An antibody that binds a surface rich in serine, threonine, glycine and alanine faces a chemical problem: small side chains offer little to grip, and polar groups give up water readily only when a suitable partner replaces it. Such residues abound in our target, a type 1 fimbrial protein from Dyella solisilvae, whose sequence here may represent a single domain.

Target sequence: MALDLPGVVRDSLVITSAAIVPRACTTPNVVVRLGKHMQSEFMGEGYTTAAVRFQIDLNNCPAGMTSIAYRIDAATTVLDATQSVVALDGSSSATGVGVQLLDGSGTTSFPLGRAVNFEGYDPHAGGSYSIPLKARYYQTGSSVGVGPANTSMTFTMIYE

The binder is an antibody Fv with a heavy chain (HC) and a light chain (LC), each numbered sequentially rather than by an antibody convention. Residues without a chain label belong to the target.

Starting binder: VH: EVKLVESGPELKKPGETVKISCKASGFTYKFDHTNWVKQAPGKGLKWMGWIYTGNGKLTYADDFKGRFAFSLETSASTAYLQINNLKNEDTATYFCARPGDEDDAMEYWGQGTTLTVSS VL: DIVMTQAPATLSVTPGDRVSLSCRASQSIYDKVYWYQQKSHESPRLLLKYASKLESGIPSRFSGSGSGSDFTLTINSVEPEDVGMYYCQNYHDGLWTFGGGTKLEIK

In silico complex, binder last:
Amino acid sequence: MALDLPGVVRDSLVITSAAIVPRACTTPNVVVRLGKHMQSEFMGEGYTTAAVRFQIDLNNCPAGMTSIAYRIDAATTVLDATQSVVALDGSSSATGVGVQLLDGSGTTSFPLGRAVNFEGYDPHAGGSYSIPLKARYYQTGSSVGVGPANTSMTFTMIYE
Amino acid sequence: EVKLVESGPELKKPGETVKISCKASGFTYKFDHTNWVKQAPGKGLKWMGWIYTGNGKLTYADDFKGRFAFSLETSASTAYLQINNLKNEDTATYFCARPGDEDDAMEYWGQGTTLTVSS
Amino acid sequence: DIVMTQAPATLSVTPGDRVSLSCRASQSIYDKVYWYQQKSHESPRLLLKYASKLESGIPSRFSGSGSGSDFTLTINSVEPEDVGMYYCQNYHDGLWTFGGGTKLEIK
Repeated sequence: MALDLPGVVRDSLVITSAAIVPRACTTPNVVVRLGKHMQSEFMGEGYTTAAVRFQIDLNNCPAGMTSIAYRIDAATTVLDATQSVVALDGSSSATGVGVQLLDGSGTTSFPLGRAVNFEGYDPHAGGSYSIPLKARYYQTGSSVGVGPANTSMTFTMIYE
Repeated sequence: EVKLVESGPELKKPGETVKISCKASGFTYKFDHTNWVKQAPGKGLKWMGWIYTGNGKLTYADDFKGRFAFSLETSASTAYLQINNLKNEDTATYFCARPGDEDDAMEYWGQGTTLTVSS
Repeated sequence: DIVMTQAPATLSVTPGDRVSLSCRASQSIYDKVYWYQQKSHESPRLLLKYASKLESGIPSRFSGSGSGSDFTLTINSVEPEDVGMYYCQNYHDGLWTFGGGTKLEIK
């Protein structure tokens, strides 16, 4: 028996692709492991864990489109739209913490619910690409309650 | 094997320009920060700034705004540090460094490039 | 900007000694301190994250403590191979800051 220790905040951000276009890029789902964090590590509202690098792969994108854009939507309540902090999902029991989505550099919040152009698309050749992002836990309450801490987001491709 | 390999030692005179390279290999992610760190002889580590390999976004530490420029050759997985109008105080070892899976620490380091500036 | 101050500048010890190296931040940085070892003519090596989390492959004689603005790296029983420079580092809002370093040497 490996007990989950009291005071452990655990688990993953899952990003699920929602692209529906049959002649489009393939976008595999991504599971982001935000790591185990002890309750005692959370030192007050606004505390963040280290940002974890991940990427969304755009596989086998066809040539000939004018542009590719994408949008990331929270599947849970957006707790802070300016900082892109979202609530944990209904299977989570941790409290006082959300998940923050960041751009690939980790220095700027990544906008939720808004289309962003993918600048790296080569319309002549198409190809496979990656969208780099980062995510971390963000303390939203004065204290953190222990338990699983998961959320999910939806990734949507937009072709023109 | 994950590694960062820097270009070889440089001997320069004041007023000249040097360009130091840092080639990344074995990383499972295309995009990350490449940091540059200066260490003068007998001195400590001084962070110079970073360039993000995904889009070229960069930051210079205050002491390195001016004669110092970071750049990328993404097709070669290579970052560059250019130092213009070299001065004797630029004599140092220059490291490139990248974080691991988490953002805050520099897990991977180049071997260092020794630059000597003398007349 | 955050300033990281290390003390002492040099620490001379005998093998087997328990030693502590100090790192102080100019403002509270929570647990956001990272420790590095740099042996002569080598690149720095990451030892600890978040003040106290030991990196894989680092000997268990190394440990870290502290939060807020005062941090300590402890080597429980110094070995001759531990000679070198030790640096603390903080990351805040895209800015990386190193302390001045502590030189560890054997008498």

All structures and outcomes below are model predictions, untested by experiment. The starting binder, our initial lead, has no reliably modelled binding position.

The first design combines HC Tyr52Phe in CDR-H2 with LC Lys32Glu in CDR-L1; neither original residue has assignable contacts. It is predicted to underperform the current lead. Removing a hydroxyl and reversing a charge leave the docking unresolved, so no structural explanation is available.

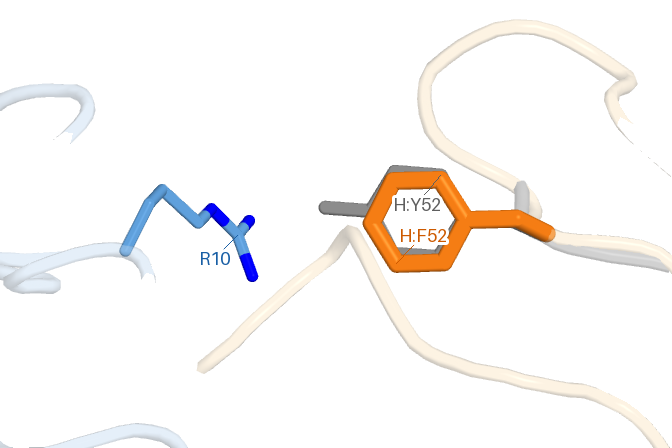
HC Tyr52Phe near target Arg10, with the old binder laid onto the new pose; in close-ups the old side chain is gray, the new one orange and target residues blue. Throughout, dashed lines are the polar contacts of just the one model drawn; the discussion ignores those that don't recur across predictions.

LC Asp31Met and LC Lys32Val replace neighboring CDR-L1 charges, whose partners are likewise undefined, with hydrophobic groups. The predicted effect is weaker binding. The Fv still finds no dependable orientation, and both mutations are discarded.

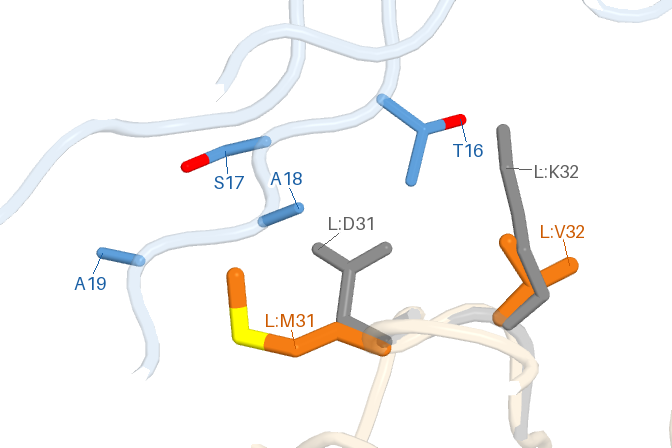
LC Asp31Met and LC Lys32Val near target Thr16, Ser17, Ala18 and Ala19, with the old binder laid onto the new pose.

Next come HC Thr53Asp in CDR-H2 and HC Glu102Ile in CDR-H3, again at positions without known partners. This binder far outperforms the current lead in predicted binding, and both mutations are carried forward. A defined complex emerges, in which HC Ile102 grazes Ala50, Ala51 and Arg53, while HC Asp53 makes no lasting contact. Isoleucine may suit the alanine methyl groups better than a carboxylate does, but such light contacts hardly explain the gain, and neither mutation can be credited alone.

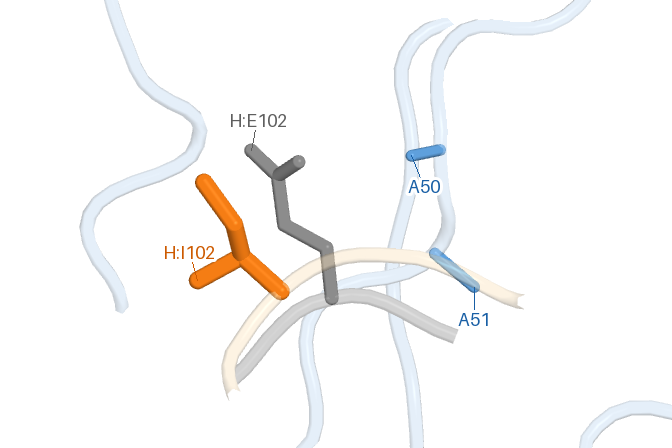
HC Glu102Ile beside target Ala50 and Ala51.

HC Glu107Met changes a CDR-H3 residue with no steady partner, and LC Gly94Asp changes a CDR-L3 residue that brushes Thr107. As a result, predicted affinity falls sharply. The docking becomes uncertain again. Lost glycine flexibility or altered charge could be responsible, and the lead is retained.

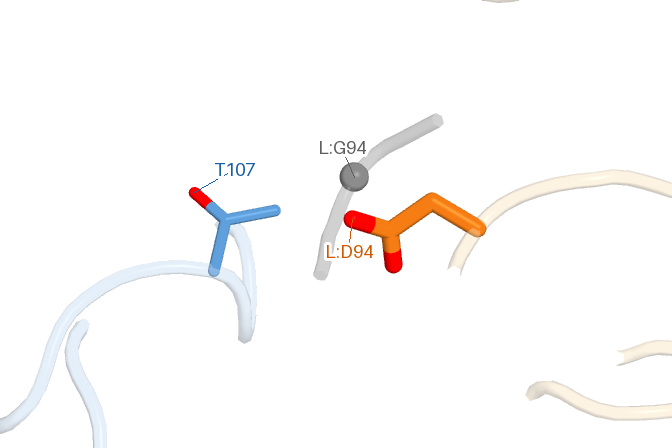
LC Gly94Asp beside target Thr107.

HC Gly100Glu adds a side chain where the CDR-H3 backbone hydrogen-bonds to Arg53. The modelled complex is much looser than with the current lead, and no reliable binding position remains. Although an acid near arginine looks attractive, the loop may depend on glycine's small size or backbone freedom.

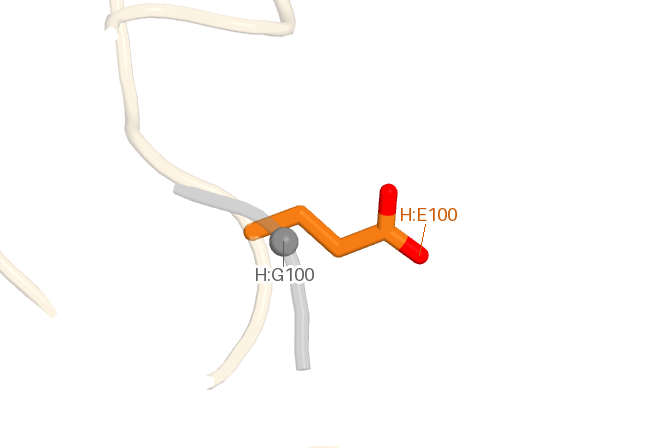
HC Gly100Glu, with no target residue close enough to be drawn.

HC Trp50Leu replaces a CDR-H2 ring resting against Thr107, while LC Tyr91Lys replaces a CDR-L3 ring lightly touching Gly106 and Thr107. The pair is computed to underperform the current lead. HC Leu50 loses steady contact, and LC Lys91 only skims Gly106. Both positions thus withdraw from Thr107, a plausible source of the loss.

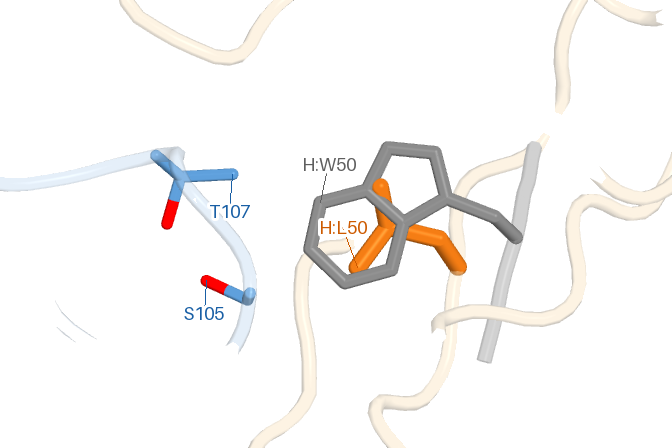
HC Trp50Leu with target Ser105 and Thr107.

Another design pairs LC Tyr91Lys, at that same light contact, with HC Gly100Val, at the backbone bond to Arg53. The predicted effect is much weaker binding, and the model can no longer place the Fv with confidence. The lysine may contribute, but branched valine, like glutamate, could also disturb a loop suited to glycine.

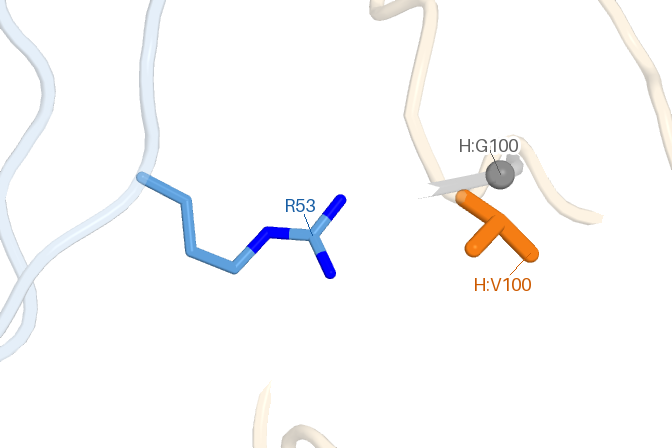
HC Gly100Val near target Arg53.

HC Phe31Tyr adds a hydroxyl to a CDR-H1 ring lying against Ser130 and Pro132. It comes with LC Asp93Asn, at a CDR-L3 position just reaching Thr107. This binder falls short of the current lead in predicted binding. LC Asn93 keeps its slight contact, but HC Tyr31 retains only Pro132, and HC Lys30 loses a hydrogen bond to Ser130. The hydroxyl may displace CDR-H1, though the accompanying charge change cannot be excluded.

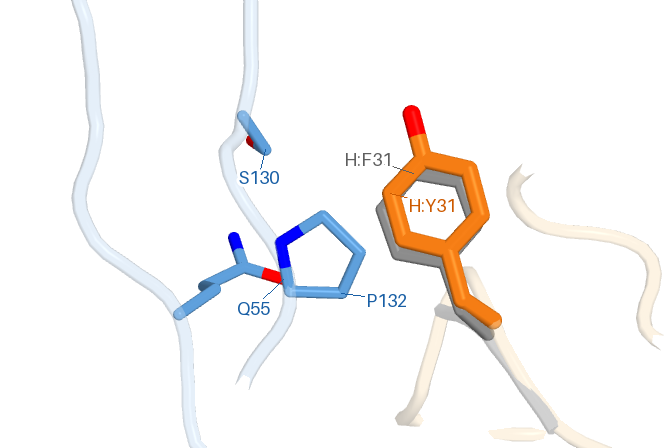
HC Phe31Tyr with target Gln55, Ser130 and Pro132.

HC Tyr29Phe and HC Phe31Asp alter two CDR-H1 rings, the first lying against Arg53 and the second against Ser130 and Pro132. With these mutations, computed affinity drops steeply. The complex loses its defined geometry. Aspartate is probably a poor substitute for a ring covering proline, and the missing tyrosine hydroxyl may also matter.

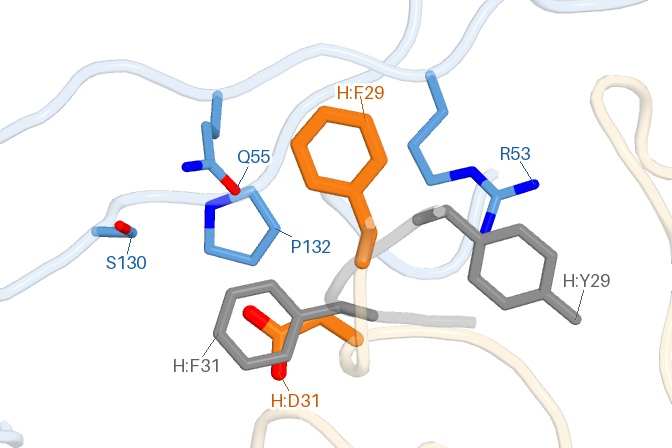
HC Phe31Asp and HC Tyr29Phe with target Arg53, Gln55, Ser130 and Pro132.

LC Glu55Gln neutralizes a CDR-L2 residue that has no persistent target contact. The complex is expected to be tighter than with the current lead, so this design takes its place. The glutamine makes no steady contact either. Longer-range electrostatics or loop conformation may be involved, but direct contacts do not explain the improvement.

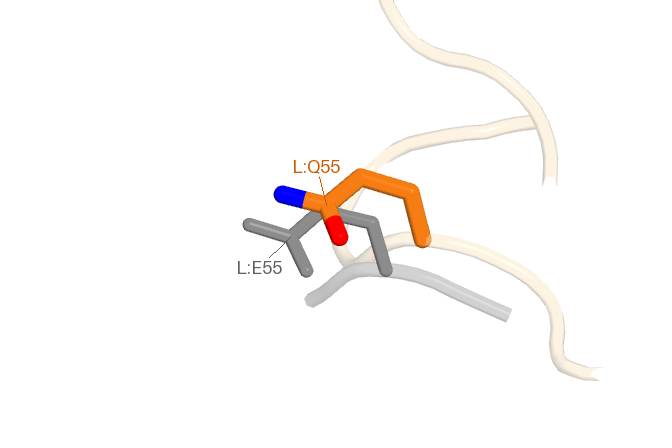
LC Glu55Gln, with no target residue close enough to be drawn.

HC His33Leu replaces a CDR-H1 residue that lies against Ser105 and hydrogen-bonds to its backbone. It is joined by LC Gly94Asp, at the glycine brushing Thr107. The combination is predicted to underperform the current lead by a wide margin. HC Leu33 only grazes Ser105, and the bond from HC Lys30 to Ser130 disappears. LC Asp94 now rests on Thr107 and HC Asp103 on Lys134, but these additions apparently do not compensate.

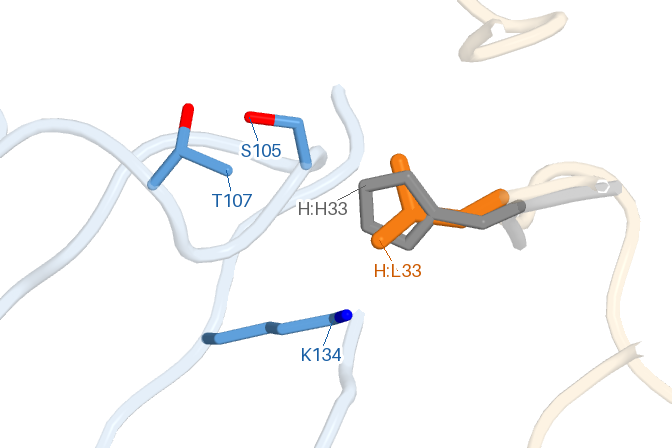
HC His33Leu with target Ser105, Thr107 and Lys134.

HC His33Leu, again replacing the partner of Ser105, is now combined with LC Tyr91Ser, which removes the ring skimming Gly106 and Thr107. The predicted effect is stronger binding, and both mutations enter the lead. HC Leu33 sits against Ser105 without the hydrogen bond, while LC Ser91 makes no steady contact. The smaller serine might let the loops settle, although neither mutation is isolated. Since leucine is acceptable here, suspicion for the preceding loss falls on LC Gly94Asp, which has appeared in two large predicted losses.

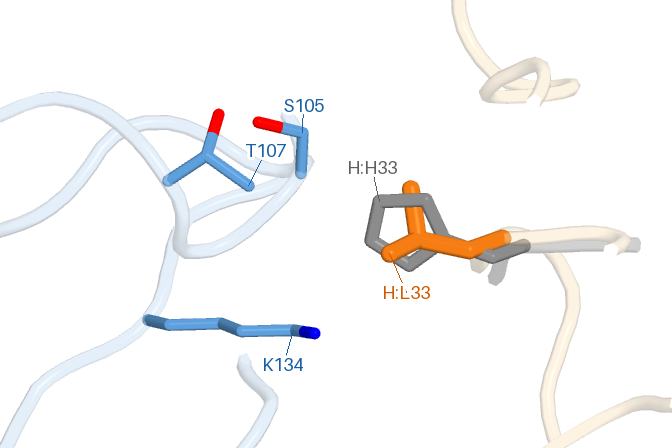
HC His33Leu beside target Ser105, Thr107 and Lys134.

HC Trp50Phe shrinks the aromatic group resting against Thr107. This binder roughly matches the current lead in predicted binding, and the tryptophan stays. Phenylalanine preserves the contact that leucine lost, suggesting that one flat ring is enough to cover the threonine.

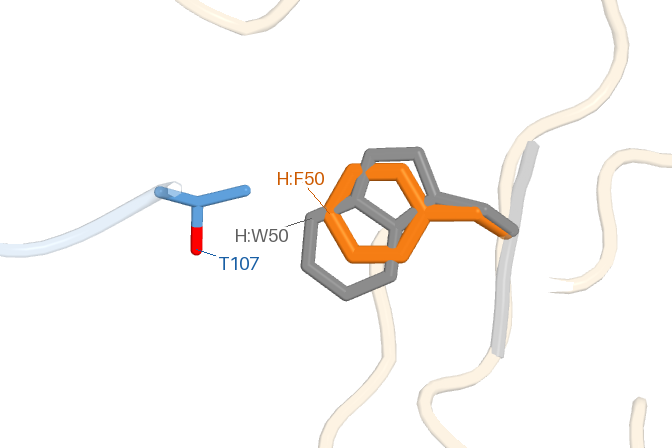
HC Trp50Phe beside target Thr107.

LC Asp31Asn changes a CDR-L1 residue that lies against Met43 and Tyr47 and hydrogen-bonds to the latter. Alongside it, LC Lys53Arg changes a CDR-L2 residue just touching Glu41. Predicted affinity decreases greatly. LC Asn31 keeps the packing but loses the hydrogen bond, and LC Arg53 has no steady partner. A carboxylate accepts hydrogen bonds more strongly than an amide, which may explain part of the loss.

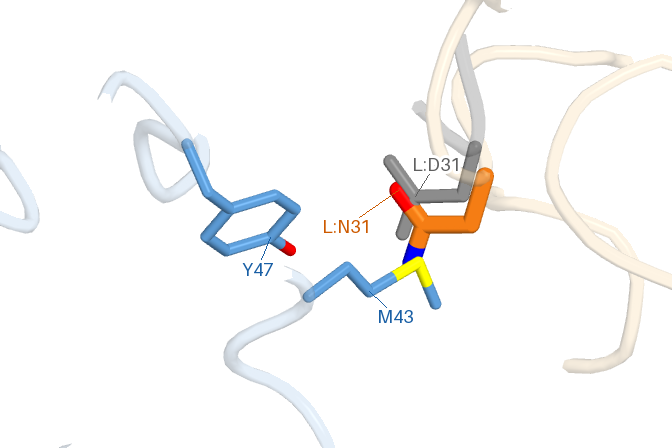
LC Asp31Asn with target Met43 and Tyr47.

HC Tyr29Phe and HC Gly100Asp alter two partners of Arg53, the ring against it and the residue whose backbone bonds to it. The complex is predicted to be looser than with the current lead. HC Asp100 preserves the backbone bond, but HC Phe29 loses steady contact. Arg53 is therefore less well covered, perhaps because the hydroxyl helps position the ring or because aspartate shifts CDR-H3.

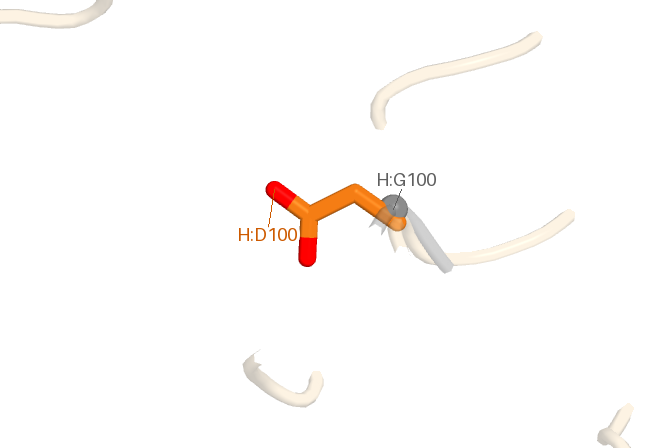
HC Gly100Asp, with no target residue close enough to be drawn.

The best design overall carries HC His33Leu, HC Thr53Asp, HC Glu102Ile, LC Glu55Gln and LC Tyr91Ser. It has a confidently modelled interface and is predicted to bind far better than the starting Fv.

Final binder: VH: EVKLVESGPELKKPGETVKISCKASGFTYKFDLTNWVKQAPGKGLKWMGWIYDGNGKLTYADDFKGRFAFSLETSASTAYLQINNLKNEDTATYFCARPGDIDDAMEYWGQGTTLTVSS VL: DIVMTQAPATLSVTPGDRVSLSCRASQSIYDKVYWYQQKSHESPRLLLKYASKLQSGIPSRFSGSGSGSDFTLTINSVEPEDVGMYYCQNSHDGLWTFGGGTKLEIK

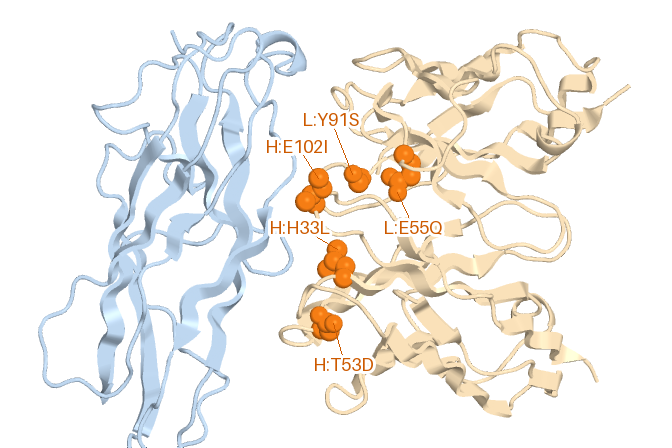
The whole final complex, with the target pale blue, the binder pale orange and side chains that differ from the start as orange spheres.

The predictions favor a binder that surrounds Arg53. HC Tyr29 lies against it, the backbones of HC Gly100 and HC Asp101 hydrogen-bond to it, and HC Asp32 forms salt bridges with both Arg53 and Lys134. Nearby, Pro132 appears to suit the nonpolar ring of HC Phe31.

The target loop from Asp103 to Thr108 takes broad packing surfaces and a positive charge. HC Tyr52 covers Gly104 and Ser105, HC Leu33 meets Ser105, and tryptophan or phenylalanine at HC position 50 covers Thr107. HC Lys57 pairs with Asp103 and hydrogen-bonds to Thr107 and Thr108.

On the light-chain side, the models favor aromatic packing and hydrogen bonds. LC Tyr30 lies against Met43, Gly46 and Tyr47 and bonds to the Glu45 backbone, LC Asp31 bonds to Tyr47, and LC Lys32 bonds to the Thr48 backbone. LC Tyr50 on Ala50 and LC Ser67 on Met43 complete the patch. At LC position 55, outside the direct contacts, glutamine is preferred to glutamate.

The predictions argue against adding side chains at HC Gly100 or LC Gly94, giving up the aromatic ring at HC position 31 or 50, and disturbing HC Tyr29 or LC Asp31. Most of these cautions come from paired mutations, so they are less certain than the cost predicted for HC Gly100Glu alone.